Stepwise mutation of an antibody Fv against a DUF2188 domain-containing protein

The surface of the DUF2188 domain-containing protein covered by this Fv comprises a strand bearing a tyrosine, the aspartate-containing loop that follows it, and neighbouring helices. All structures and binding effects described here are model predictions, and experiments might show otherwise.

Target sequence: MSEADTVQTWLVERSYDDRGLVTLVYATPDGERYVRREVAMNVLRRSPATAAREIEADTLEPTPESERERYAAEADRVRENNAPDDEI

Starting Fv: VH: EVQLVQSGAEVKKPGSSVKVSCKASGGTSSIRSISWVRQAPGQGLEWMGVIFSSVDYTNYAQKFQGRVTITADESTSTAYMELSSLRSEDTAVYYCARREGSIRALPYWGQGTLVTVSS VL: NFMLTQPHSVSESPGKTVTISCTRSSGSIRRYYLQWYQQRPGSAPTTVIYEGNKRASGVPDRFSGSIDSSSNSASLTISGLKTEDEADYYCQSDGNNIFDMVFGGGTKLTVL

Numbering is sequential along each chain. Binder residues carry VH or VL, and unprefixed residues belong to the target. Each step mutates the current lead, initially the starting Fv.

Step 1. VH R104L replaces an arginine that hydrogen-bonds to the R14 backbone and lies against S15 and Y16; VL S28F replaces a serine grazing E74. The variant is predicted to perform on par with the current lead and is not kept. The leucine retains Y16 and the phenylalanine reaches R77, so a loss and a gain may cancel.

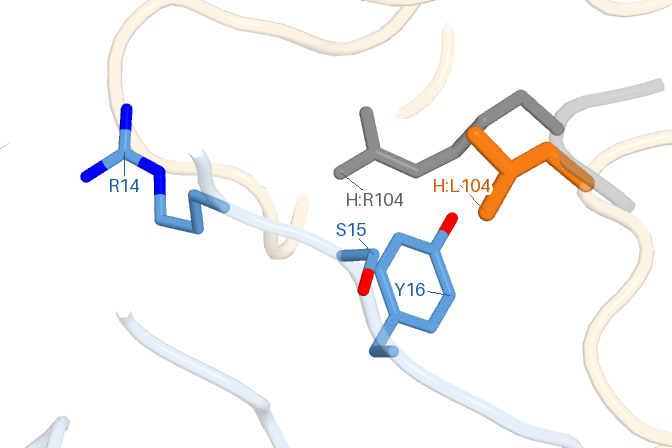
VH R104L, with the old side chain gray, the new one orange, and target R14, S15 and Y16 blue. Only one of the repeated predictions is pictured each time, with dashes for its possible hydrogen bonds; the text follows the consensus of the predictions, so the two can differ.

Step 2. VH T58E and VH G101Y alter residues whose backbones hydrogen-bond to R45 and D18, respectively. Against the current lead, the pair likely ties on predicted binding and is dropped. Those bonds disappear, but the tyrosine rests on D17 and R19 and hydrogen-bonds to the latter, perhaps compensating.

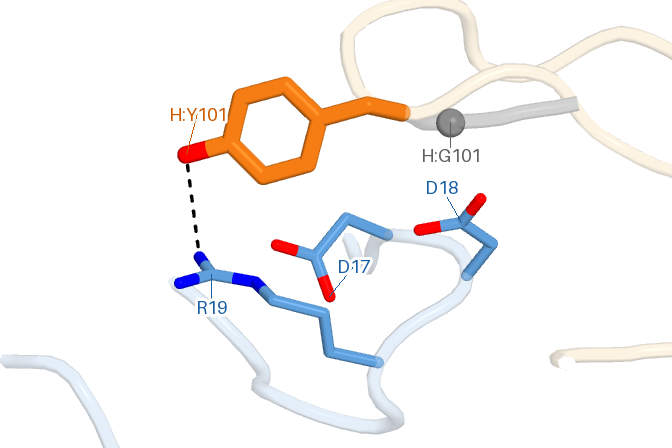
VH G101Y with target D17, D18 and R19.

Step 3. VH R99M removes an arginine that packs against and hydrogen-bonds to Y16; VL N97F changes a residue without lasting target contact. Compared with the current lead, the variant's computed binding is judged better, and both mutations are carried forward. The methionine lies along Y16, D17 and D18. The phenylalanine makes no stable contact, although neighbouring VL I98 gains M41 and L44. Broader packing may outweigh the lost hydrogen bonds, but neither mutation can be credited alone.

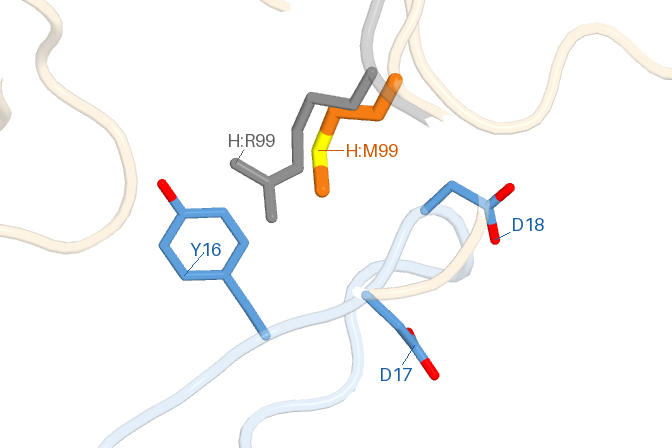
VH R99M with target Y16, D17 and D18.

Step 4. VH R98E reverses a charge at the edge of D18, and VL N96S alters a residue whose backbone bonds to R14. This binder is modelled to engage the target about as tightly as the current lead, which stands. The glutamate has no persistent partner and the serine only brushes R14, suggesting that the backbone bond is dispensable.

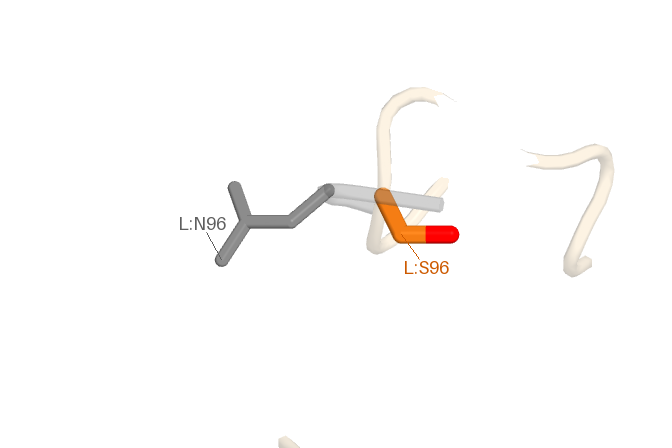
VL N96S, with no target residue near enough to draw.

Step 5. VH R104P removes the arginine contacting Y16 and the R14 backbone, while VL F99I replaces a ring set against Y16 and M41. The variant is predicted to perform worse than the current lead and is discarded. The proline lacks stable contact, whereas the isoleucine keeps both partners. Its branched shape may fit poorly in this combination, though the effects are not separated.

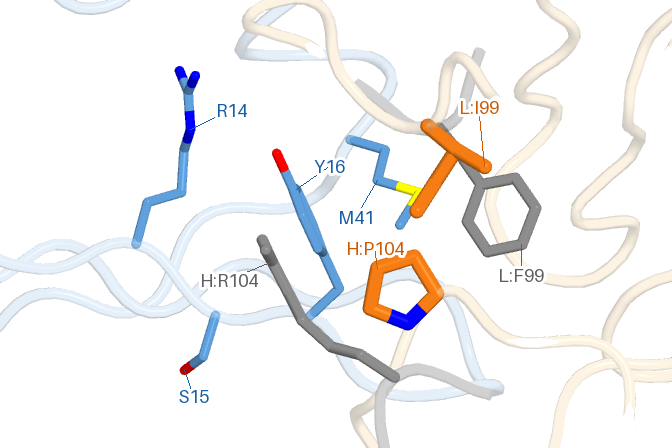
VH R104P and VL F99I with target R14, S15, Y16 and M41.

Step 6. VH Y57E replaces a ring on M41, N42 and R45; VH M99Y, the methionine along Y16 to D18; and VH S102M, a serine on D17. Against the current lead, the set likely loses on predicted binding and is dropped. The glutamate forms a salt bridge with R45 but leaves M41, the tyrosine adds a bond to the Y16 backbone, and VH M102 disengages. VH V55 also loses its contacts, so the new polar bonds may not repay the lost packing.

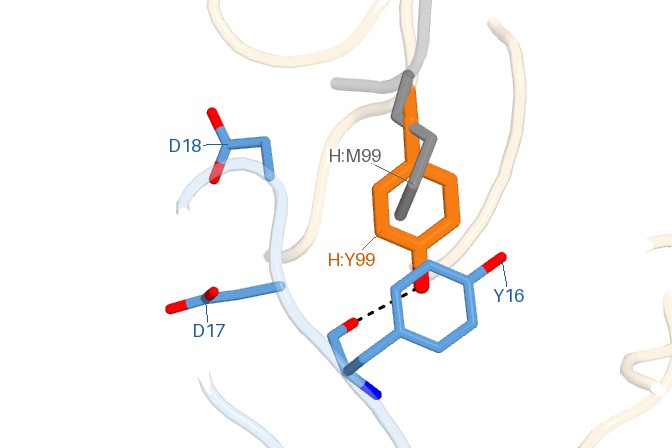
VH M99Y with target Y16, D17 and D18.

Step 7. VH S53R, VH P107A and VL S28Y all change residues lacking stable target contact. Set beside the current lead, the variant is computed to bind better, and all three are adopted. Only the tyrosine engages directly, lying against and hydrogen-bonding to R77, while VH R98 gains a salt bridge with D18. Tyrosine suits arginine's flat, charged group, but the VH mutations may also help by shaping their loops.

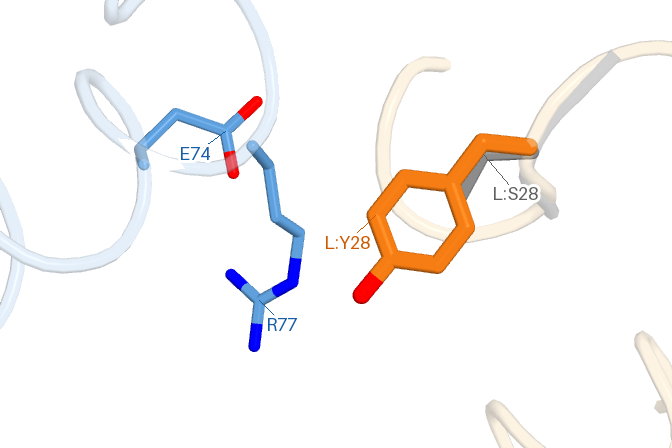
VL S28Y with target E74 and R77.

Step 8. VH S33D changes a serine grazing D18; VH G101R, the glycine backbone-bonded to D18; and VL R31A, an arginine near R14 that pairs with E74. This binder is expected to engage far less tightly than the current lead and is rejected. No reliable pose emerges, so its contacts are unknown. Repulsion from D18 and removal of the E74 salt bridge are plausible causes.

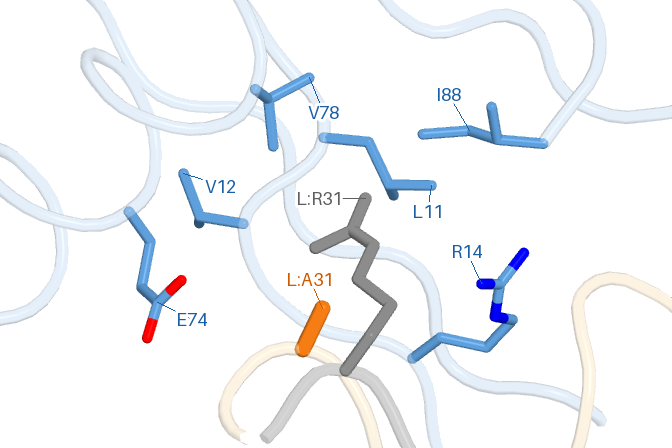
VL R31A with target residues including L11, R14 and E74.

Step 9. VH Y57S removes the ring on M41 and R45, and VL Y28G removes the ring on R77. The variant is predicted to perform far worse than the current lead and is discarded. The serine still touches M41 and hydrogen-bonds to R45, but the glycine scarcely reaches E74 or R77. Small residues probably cannot replace the tyrosines' coverage of these helices.

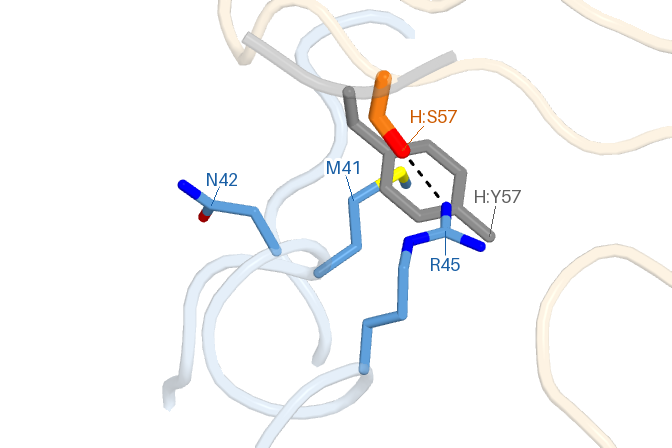
VH Y57S with target M41, N42 and R45.

Step 10. VH S33A changes the serine beside D18; VH F52L, a ring spanning D18, G20 and M41; and VL F99P, the ring on Y16 and M41. Against the current lead, the set likely loses on modelled binding and is not kept. The alanine meets D18 and the proline retains both partners, but the leucine holds only M41. That reduced reach may contribute to the loss.

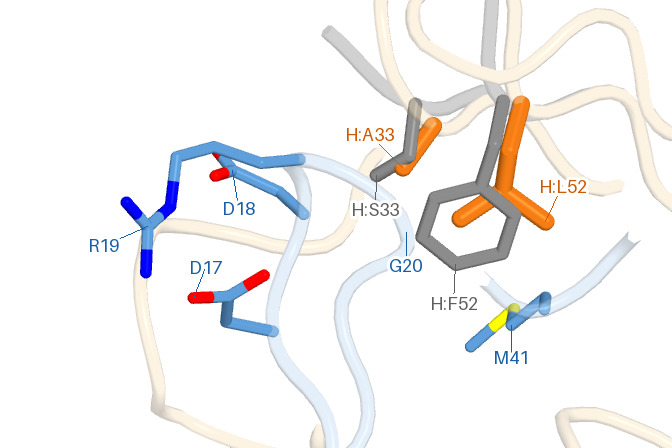
VH F52L and VH S33A with target residues including D18, G20 and M41.

Step 11. VH R32S and VH R98K replace arginines salt-bridged to D18, the former also touching R19; VH S102G removes the side chain on D17. Relative to the current lead, computed binding is judged worse, and the variant is dropped. The new serine hydrogen-bonds to D18, while the lysine and glycine merely skim D18 and D17, respectively. Losing both salt bridges together may be the cost.

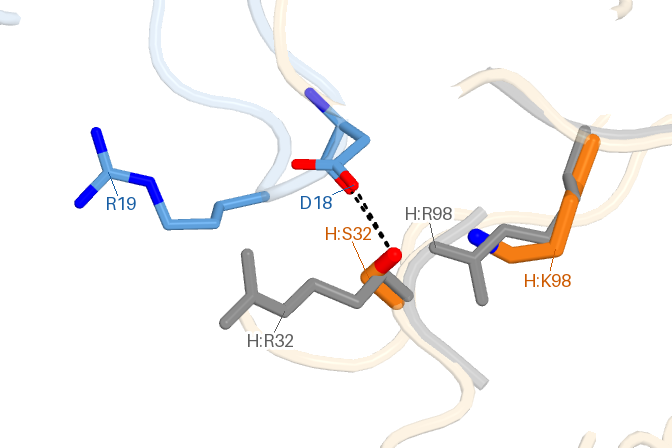
VH R32S and VH R98K with target D18 and R19.

Step 12. VH E100N neutralises a residue bordering D18, and VL R31L replaces the arginine paired with E74. This binder is predicted to engage less tightly than the current lead, which stands. The asparagine remains peripheral and the leucine settles on L11. That nonpolar contact may be a poor exchange for the salt bridge, even with a positive charge removed from beside R14.

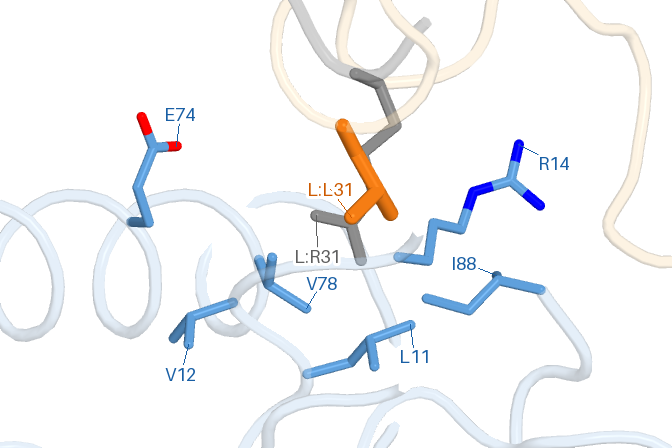
VL R31L with target residues including L11, R14 and E74.

Step 13. VL F97Q replaces a ring just brushing Y16, and VL F99L the ring on Y16 and M41. The variant is predicted to perform far worse than the current lead and is rejected. The glutamine has no lasting partner and the leucine keeps both, so local contacts do not explain so large a drop. The VL R31 salt bridge to E74 also disappears, hinting at a wider shift.

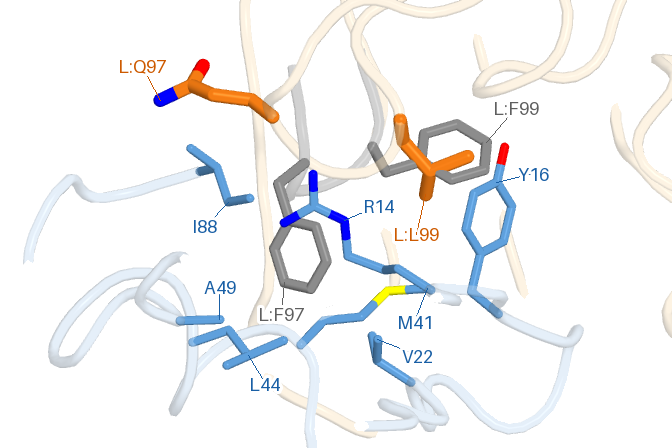
VL F99L and VL F97Q with target residues including Y16, V22 and M41.

Step 14. VH R104P replaces an arginine resting on Y16, and VL F99P the ring on Y16 and M41. Against the current lead, the pair likely wins on predicted binding and is carried forward. VH P104 only grazes Y16, while VL P99 keeps both partners. Elsewhere, VH F52 reaches Y16, VL Y33 bonds to the Y16 backbone, and VH N59 bonds to R45. The prolines may reshape the loops to the benefit of nearby residues. Each appears in a losing variant (steps 5 and 10), so context seems to matter.

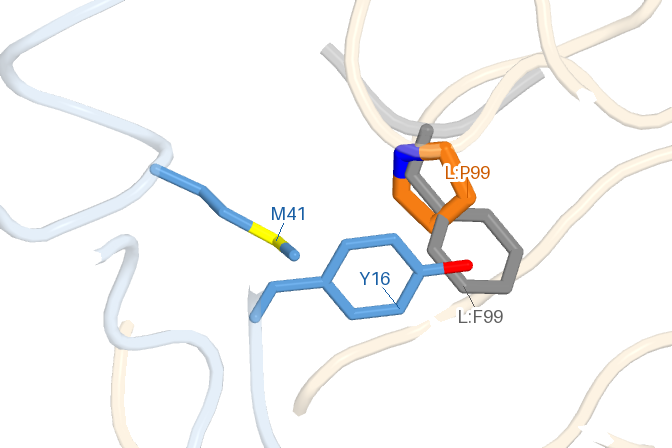
VL F99P with target Y16 and M41.

Step 15. VH R32D reverses a charge paired with D18, and VH G101N changes the glycine backbone-bonded to it. Compared with the current lead, computed binding is judged about equivalent, and neither is adopted. The aspartate hardly contacts D18 or R19, while the asparagine preserves the backbone bonds. VH R98 gains a salt bridge with D18, possibly standing in for the lost arginine.

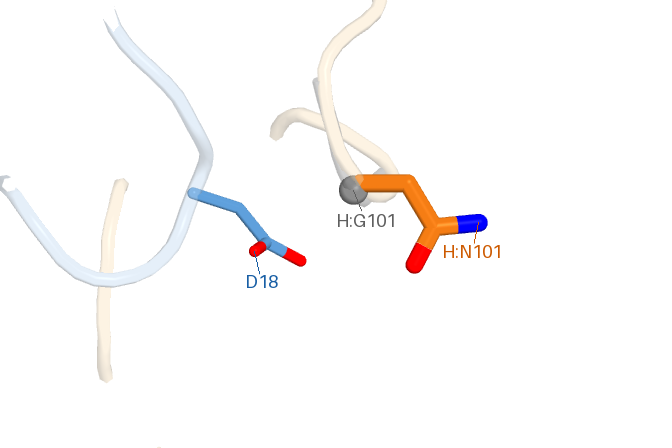
VH G101N with target D18.

Step 16. VH V55Y enlarges a valine that sits on G20 and A40 and bonds to N42 through its backbone; VL M101F replaces a methionine skimming Y16. This binder is expected to engage less tightly than the current lead and is discarded. The tyrosine contacts L21, A40 and N42 without the backbone bond, and the phenylalanine meets Y16 as VH F52 leaves it. The larger rings may crowd an already close fit.

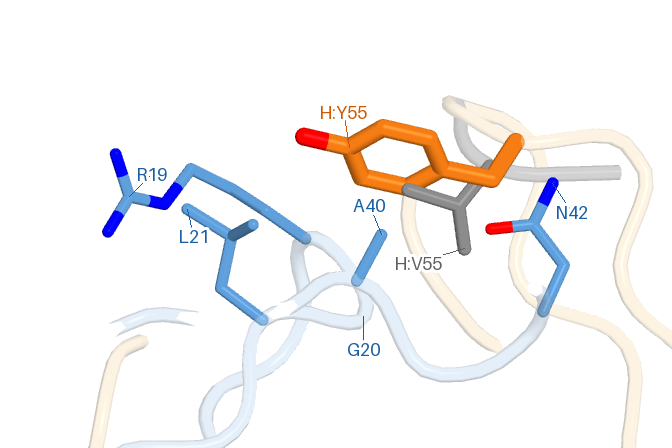
VH V55Y with target residues including G20, L21, A40 and N42.

The best design overall comes from step 14 and is predicted to bind far better than the starting Fv, with a confidently modelled interface. It carries VH S53R, VH R99M, VH R104P, VH P107A, VL S28Y, VL N97F and VL F99P.

Final Fv: VH: EVQLVQSGAEVKKPGSSVKVSCKASGGTSSIRSISWVRQAPGQGLEWMGVIFRSVDYTNYAQKFQGRVTITADESTSTAYMELSSLRSEDTAVYYCARMEGSIPALAYWGQGTLVTVSS VL: NFMLTQPHSVSESPGKTVTISCTRSSGYIRRYYLQWYQQRPGSAPTTVIYEGNKRASGVPDRFSGSIDSSSNSASLTISGLKTEDEADYYCQSDGNFIPDMVFGGGTKLTVL

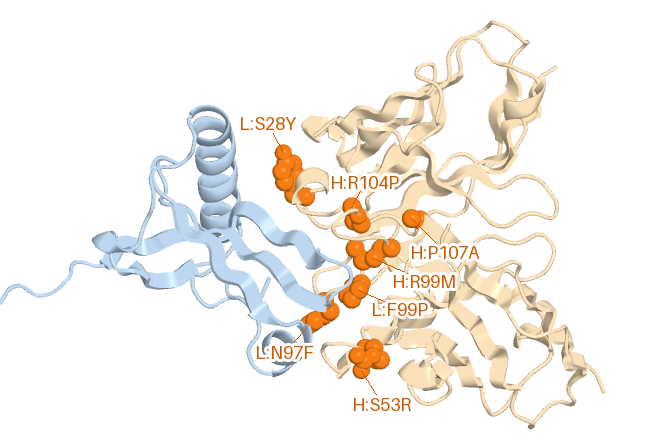
The final complex, with the target pale blue, the binder pale orange, and side chains that differ from the start as orange spheres.

The predictions favor largely nonpolar packing around Y16 and M41, supplied by VH F52, VH M99, VL I98 and VL P99, the last in combination with VH P104. They favor tyrosines at VH 57 and VL 28 against the helical arginines R45 and R77, and a compact residue at VH 55. The acidic sites appear to prefer arginine: VL R31 for E74, and VH R32 or VH R98 for D18, which also bonds to the backbone at VH 101. Variants fare worse when they remove those tyrosines or VL R31, replace both D18-facing arginines, shrink VH F52, enlarge VH V55, or put an acid at VH 33. The same holds for those with isoleucine at VL 99, or leucine there together with VL F97Q. Because every step combines mutations, these single-position preferences remain inferences.